Nanobody variants against a phosphopantetheine-binding protein

The target is a phosphopantetheine-binding protein from Actinomycetes: MSTENHLRQDSAEEAEGTPWPVEFERLLRRHCRFVAATDPIEPDAPMVALGLDSLATLVMILEIEATFSVAFPDAMLAGEQDSARGLWSLVSRLTAEQRSDPR

The starting nanobody, numbered sequentially along its chain, is: DVQLVESGGGLVQAGGSLGLSCAASGTIASIYVMGWYRQAPGKQREMVATSTSGDTTIYADSAKGRFTISRDNAKNTVYLQMNSLKPEDTAVYYCNYIEIVALFVFRRYWGQGTQVTVSS

Predicted starting complex, target first:
């Protein structure tokens, strides 16, 4: 058996399709204008190709800070946050760092 | 570059109201957001309310229904009206300005902060 279609019924593949919580999915869909409501968001696609523009990027970042109680760095360079997977990875790291008990 | 001047903090009793203001000066971008963050002792800084140059407003859940952000674009000034204040609103409130420098590149500036203390 060499077709990968049989592997797509594995529950692990469904878990990989949405590596982020539903609140993050809603934020992405509000600002990425080219994603149809029934289409999955490709985790590694550049979000600009999904219809994200400059003002929407600022709004989305601020909604993320409000929703997940995190603060992005004061200067942010282009990088992994170009895609939904990369952005969620950054948010997850910030959440872990900023929940540390201050001593 | 950008400078932020906050005012309006102080001591108020629970249930009271307080207004904050913040003026941005310097080289102001055409696309930017200004807003308010706060930090209580021993806690992380959190967004309270933000207003965009495109008239969009964003509120943290803790602020919805009690706080109102407004903006004077001619003065590059943002205001935060805080009503029904609770002791848990006690914090240093920071003005924040964020601009796009290039695609997916942004720069953030902070005010020096103003103390808000809500006594029971």
């Amino acid at each position: 058996m060499s077709t990968e279609n049989h592997l797509r019924q594995d529950s692990a593949e469904e878990a990989e399709g949405t590596p982020w919580p539903v609140e993050f999915e809603r934020l992405l869909r509000r600002h990425c204008r080219f994603v149809a409501a029934t289409d999955p968001i490709e985790p590694d696609a550049p979000m600009v190709a999904l219809g994200l523009d400059s003002l929407a990027t600022l709004v989305m970042i601020l909604e993320i800070e409000a929703t997940f109680s995190v603060a992005f760095p004061d200067a942010m360079l282009a990088g992994e946050q170009d895609s939904a997977r990369g952005l969620w990875s950054l948010v997850s790291r910030l959440t872990a760092e900023q929940r540390s008990d201050p001593r | 570059d950008v400078q932020l001047v906050e005012s309006g903090g102080g001591l108020v009793q629970a249930g009271g109201s307080l207004g904050l203001s913040c003026a941005a000066s310097g080289t102001i971008a055409s696309i930017y957001v200004m807003g308010w963050y706060r930090q209580a002792p021993g806690k992380q800084r959190e967004m309270v309310a933000t207003s965009t140059s495109g008239d969009t407003t964003i509120y943290a859940d803790s602020a919805k229904g009690r706080f109102t952000i407004s903006r004077d674009n001619a003065k590059n000034t943002v205001y935060l009206q805080m009503n029904s204040l609770k002791p848990e609103d006690t914090a240093v409130y920071y003005c924040n300005y964020i601009e796009i420098v290039a695609l997916f590149v942004f720069r953030r500036y902070w005010g020096q902060g103003t103390q808000v203390t809500v006594s029971s």

All structures and binding effects here are computed, and none has been tested by experiment.

With the starting nanobody as the template, what does F106L in CDR3 do?

Result: Predicted binding is essentially unchanged. Like phenylalanine, leucine rests against target I61 and M76 and keeps a backbone-to-backbone hydrogen bond with M76. A smaller aliphatic side chain apparently serves this hydrophobic patch as well as a ring.

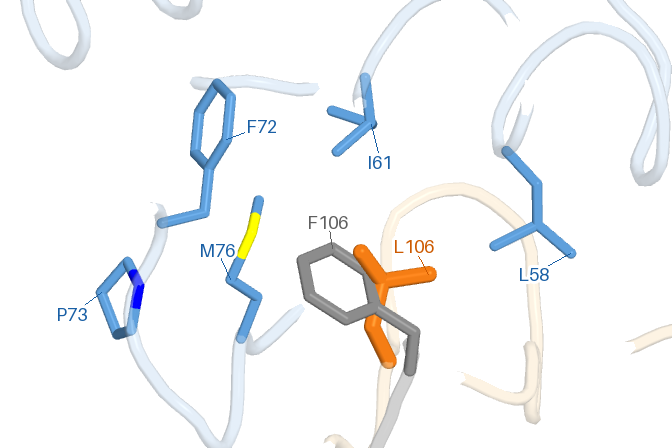
F106L near target I61 and M76, with the old side chain gray, the new one orange and target residues blue. Only one of the repeated predictions is pictured each time, with dashes for its possible hydrogen bonds; some don't hold up in repeat predictions, and the text doesn't count them.

How does the same exchange fare nearby in CDR3, as F104L?

Result: The modelled interaction holds steady. Leucine retains the ring's contacts with target L52 and T57 and adds M47, Q81 and D82, while binder V105 picks up target M76. Touching more residues need not mean a better fit.

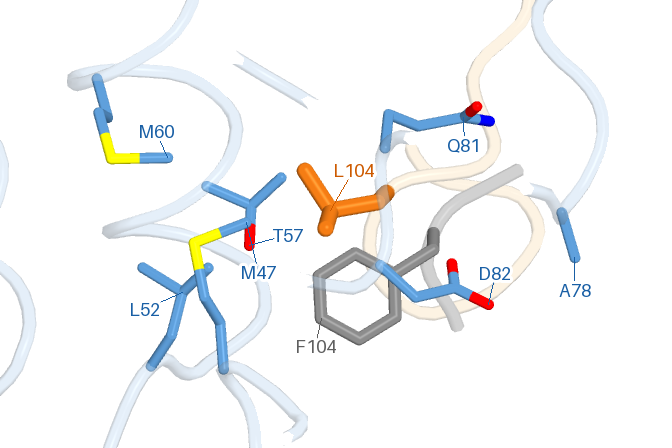
F104L with target M47, L52, T57, Q81 and D82.

What happens with L103Y, also in CDR3?

Result: No real change in affinity is expected. Leucine leans on target V48, whereas tyrosine lies against M47, V48 and D82 and hydrogen-bonds to their backbone. Polar groups give up water to form such bonds, which may cancel the benefit.

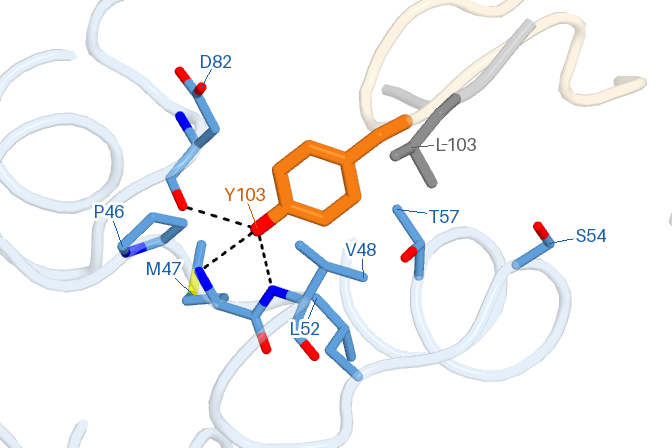
L103Y with target M47, V48 and D82.

What if both positions become isoleucine, in L103I/F104I?

Result: This variant is about as good a predicted binder as the template. Binder I103 keeps target V48 and extends to L52, D53 and S54. Binder I104 keeps T57 but trades L52 for M47, Q81 and D82. The loop seems to accommodate several hydrophobic shapes.

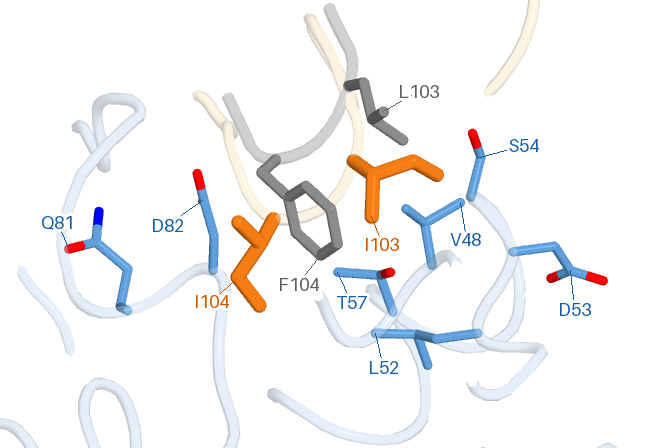
L103I/F104I with target V48, L52, S54, T57 and Q81.

Turning to CDR2, what is the effect of I58V?

Result: Predicted affinity stays level. Isoleucine sits against helical target residues V59, L62 and E63, while the shorter valine only grazes V59 and E63. New contacts, from binder T56 to target V59 and binder L103 to target D53, may compensate.

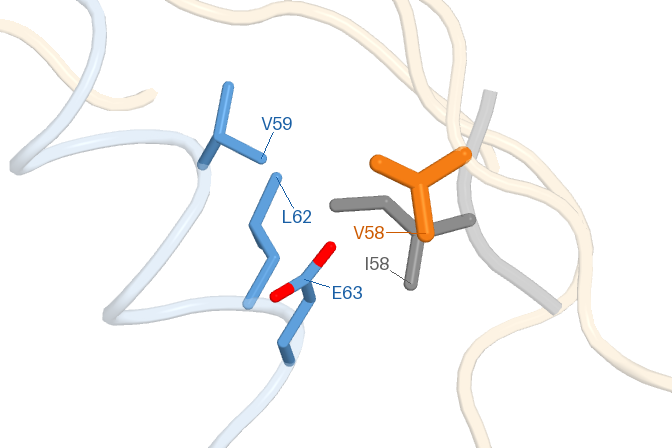
I58V with target V59, L62 and E63.

Back in CDR3, how does F106Y compare with the template?

Result: The two are comparable predicted binders. Tyrosine preserves the contacts with target I61 and M76, including the backbone bond. It also reaches D74 and A75 and hydrogen-bonds to the backbone of P73, but these additions bring no net gain.

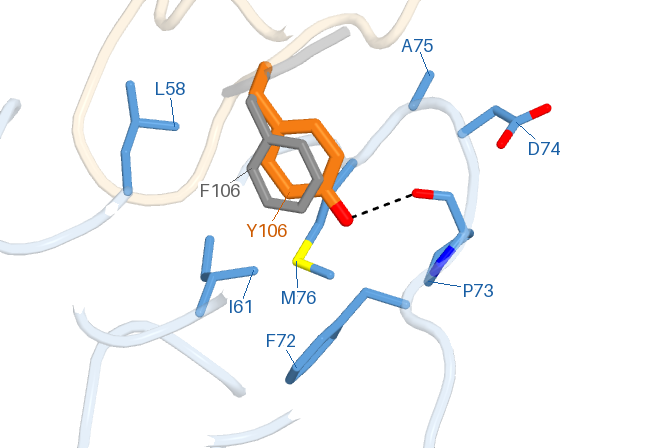
F106Y with target I61, P73, D74, A75 and M76.

What does a bulky ring do in CDR2, as I58W?

Result: The modelled interaction is neither stronger nor weaker. Tryptophan covers target V59 and L62 but loses E63, and binder L103 again meets target D53. Since valine is also tolerated, side-chain size seems to matter little here.

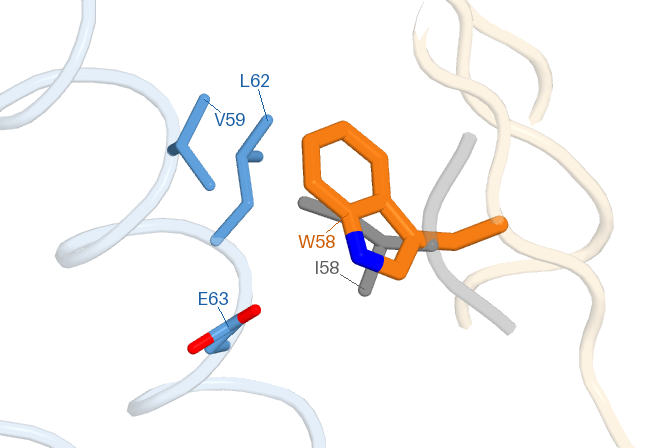
I58W with target V59, L62 and E63.

How does the β-branched CDR3 mutation F106I fare?

Result: It is expected to leave affinity much as it is. Isoleucine still touches target M76 but loses I61 and the backbone hydrogen bond, while binder M47 gains target L62. In this template, neither lost contact appears indispensable.

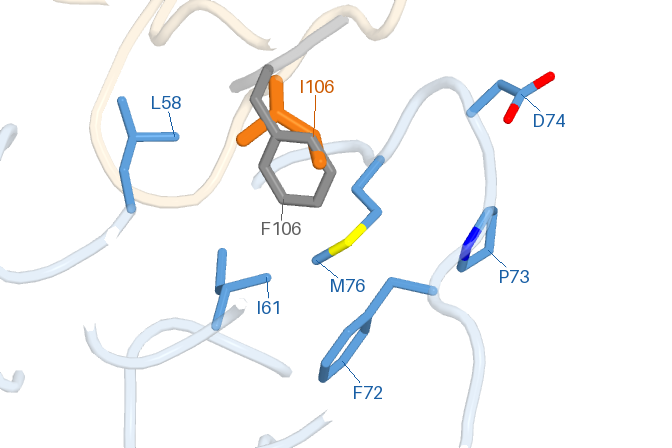
F106I with target I61 and M76.

What comes of combining CDR2 and CDR3 mutations in G54A/F106L?

Result: Predicted binding again matches the template's. Binder G54 only skims target L55, and alanine finds no lasting partner. L106 keeps target I61, M76 and the backbone bond, and binder M47 gains target L62. Because F106L alone is neutral, the added methyl at 54 probably contributes little.

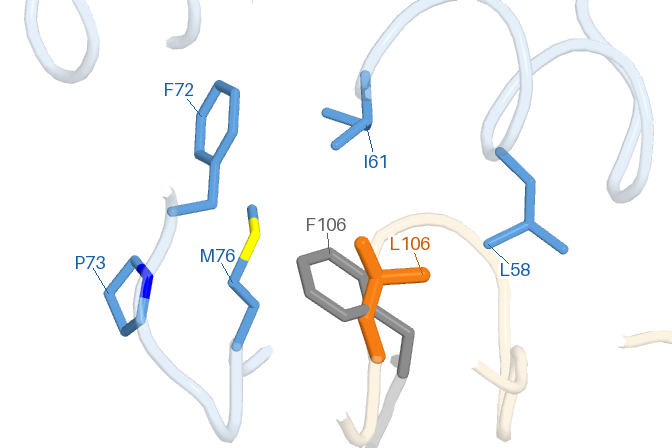
F106L, from G54A/F106L, with target I61 and M76.

What does the charge reversal R107E in CDR3 do?

Result: The modelled interaction gets stronger, and this variant becomes the template. Both arginine and glutamate only brush target D74. Elsewhere, binder F104 gains target I64 and binder I100 loses target S54. An acid near another acid is not an obvious advantage, and the contacts do not explain the gain.

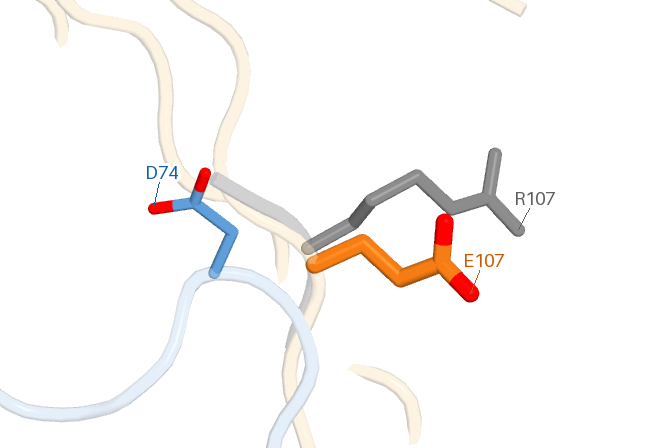
R107E with target D74.

On this template, what is the effect of Y32T in CDR1?

Result: It is expected to reduce affinity, so Y32 stays. Both side chains have only marginal contact with target L58. However, binder I58 loses target V59 and binder F104 loses target I64, while binder T56 and I100 gain V59 and S54, respectively. The tyrosine may help indirectly, by supporting the surrounding loops.

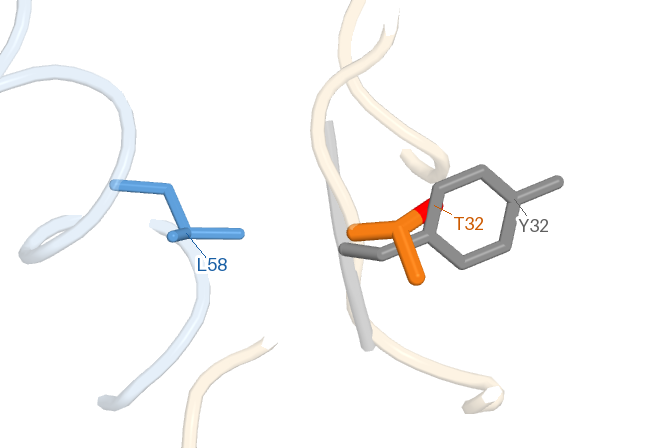
Y32T with target L58.

What happens with T52I/I98V, in CDR2 and CDR3?

Result: The variant is a better predicted binder and replaces the template, with R107E carried along. Threonine 52 only grazes target L55 and V59, whereas isoleucine settles against V59, a plausible hydrophobic match. The smaller V98 keeps the contact with target L58.

The nanobody also repositions. Its framework Y37 gains packing against target E65 and A71, and its Q44 meets target Q98, while binder I31 leaves target S54 and L55 and binder T50 leaves L62. Neither mutation is tried alone, so the credit cannot be divided.

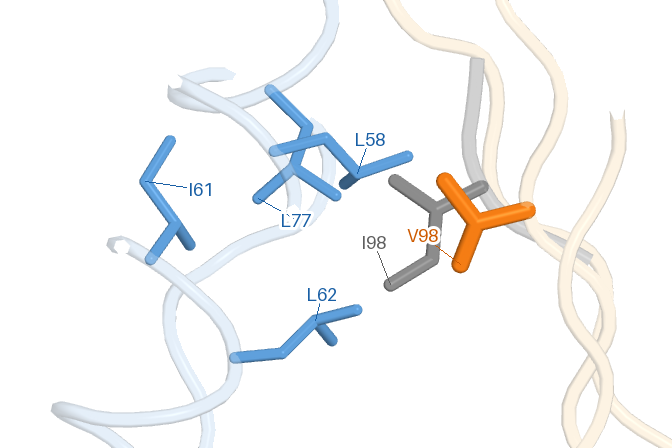
I98V, from T52I/I98V, with target L58, I61, L62 and L77.

How does T56R in CDR2 compare with this template?

Result: Modelled binding hardly moves. Threonine has no persistent target contact, while the longer arginine reaches target V59. Its charge makes no salt bridge, which may be why the extra reach earns nothing.

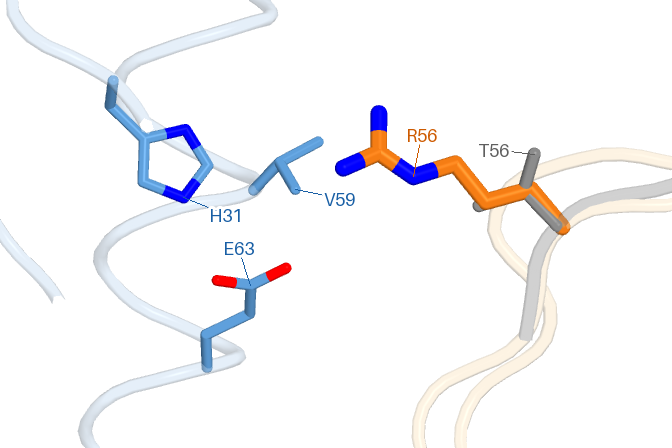
T56R with target H31, V59 and E63.

What do two valines do in CDR3, as F106V/R108V?

Result: The modelled interaction gets much weaker. In the current template, F106 nestles among target S54, T57, L58, L77 and Q81, with backbone hydrogen bonds to L77 and A78. R108 forms a salt bridge with target E65, hydrogen-bonds to the F72 backbone and lies along D74 and L77.

V106 merely skims L58 and D74, and V108 keeps only D74. Short, nonpolar valines can neither span the same surface nor pair with an acid, and either mutation could drive the loss.

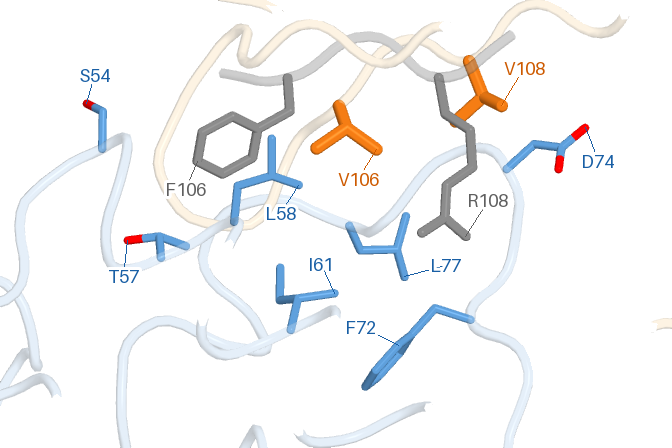
F106V/R108V with target S54, T57, L58, F72, D74 and L77.

How does F106Y/R108I fare at the same positions?

Result: It is a far poorer predicted binder. Y106 retains target S54, L58 and L77 and hydrogen-bonds to the S54 backbone, but loses T57, Q81 and the bonds to L77 and A78. I108 keeps D74 and L77 without the E65 salt bridge or F72 bond. F106Y is neutral on the starting design, which casts suspicion on R108I, although position 106 now has different neighbors.

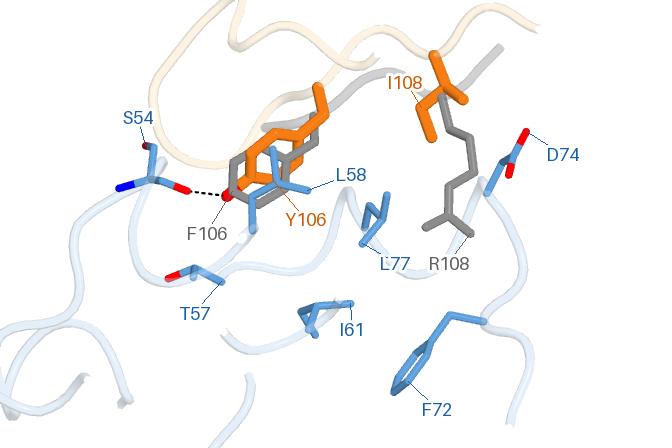
F106Y/R108I with target S54, L58, F72, D74 and L77.

What does an acid do in CDR3, as L103E?

Result: Expected affinity is about the same. Leucine and glutamate alike make only glancing contact with target S54. Position 103 probably faces mostly solvent in this template, where a charge costs little.

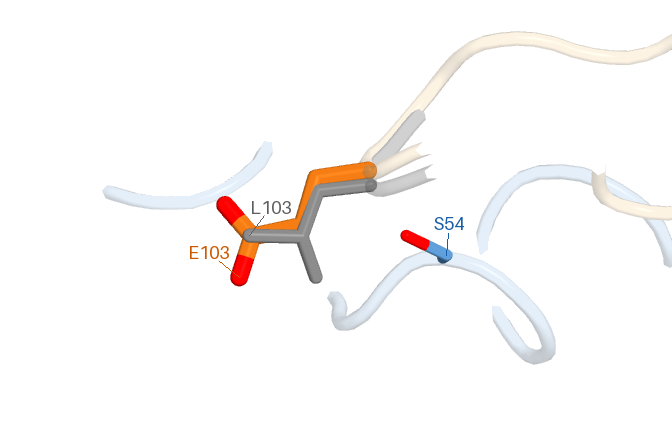
L103E with target S54.

What is the effect of I31W/R108Y, in CDR1 and CDR3?

Result: The pair is expected to reduce affinity sharply. W31 presses against target L55 and L58, where isoleucine only brushes L55. Y108 keeps target D74 but loses E65, F72 and L77. Among other shifts, binder V33 loses target L58 and binder V105 loses target A78. Losing arginine's polar bonds is a likely cause, though crowding by tryptophan cannot be excluded.

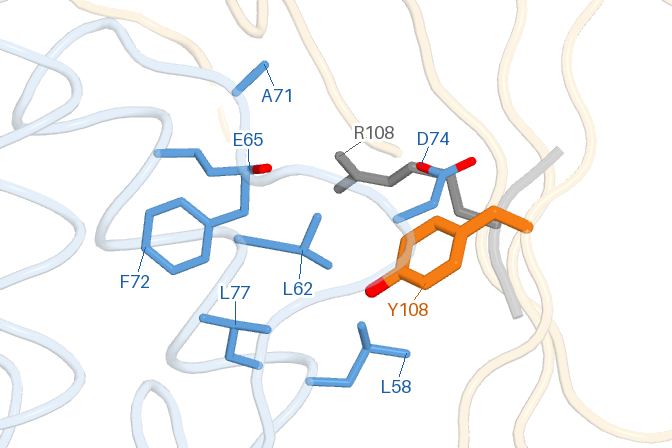
R108Y, from I31W/R108Y, with target E65, F72, D74 and L77.

The best design overall carries T52I/I98V/R107E and is a far better predicted binder than the start, with a confidently modelled interface: DVQLVESGGGLVQAGGSLGLSCAASGTIASIYVMGWYRQAPGKQREMVATSISGDTTIYADSAKGRFTISRDNAKNTVYLQMNSLKPEDTAVYYCNYVEIVALFVFERYWGQGTQVTVSS

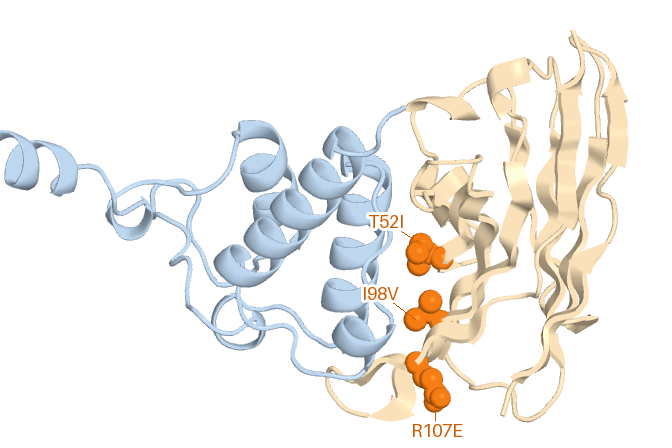
The final complex, with the target pale blue, the binder pale orange and side chains that differ from the start as orange spheres.

The predictions favor a binder that covers the target's helical hydrophobic face. Nonpolar side chains at binder V33 and V98 meet target L58, binder I52 meets V59, binder M47 and I58 meet L62, and binder I100 meets L55. In CDR3, F104 covers target V48 through parts of the L52 to T57 stretch, and F106 lies between L58 and L77 while bonding to the target backbone. Both accept other sizable hydrophobic residues in the starting design, though that tolerance may not survive the repositioning.

The target's acids appear to want polar partners: binder R108 and Y37 for E65, and binder W110 for D74. The models argue against replacing R108, since every variant lacking it is predicted to bind far more weakly, although each also carries another mutation. They also favor keeping binder Y32 over threonine, and glutamate over arginine at 107, despite little direct contact. Extra bulk or reach at binder positions 56, 58 and 103 brings no predicted reward.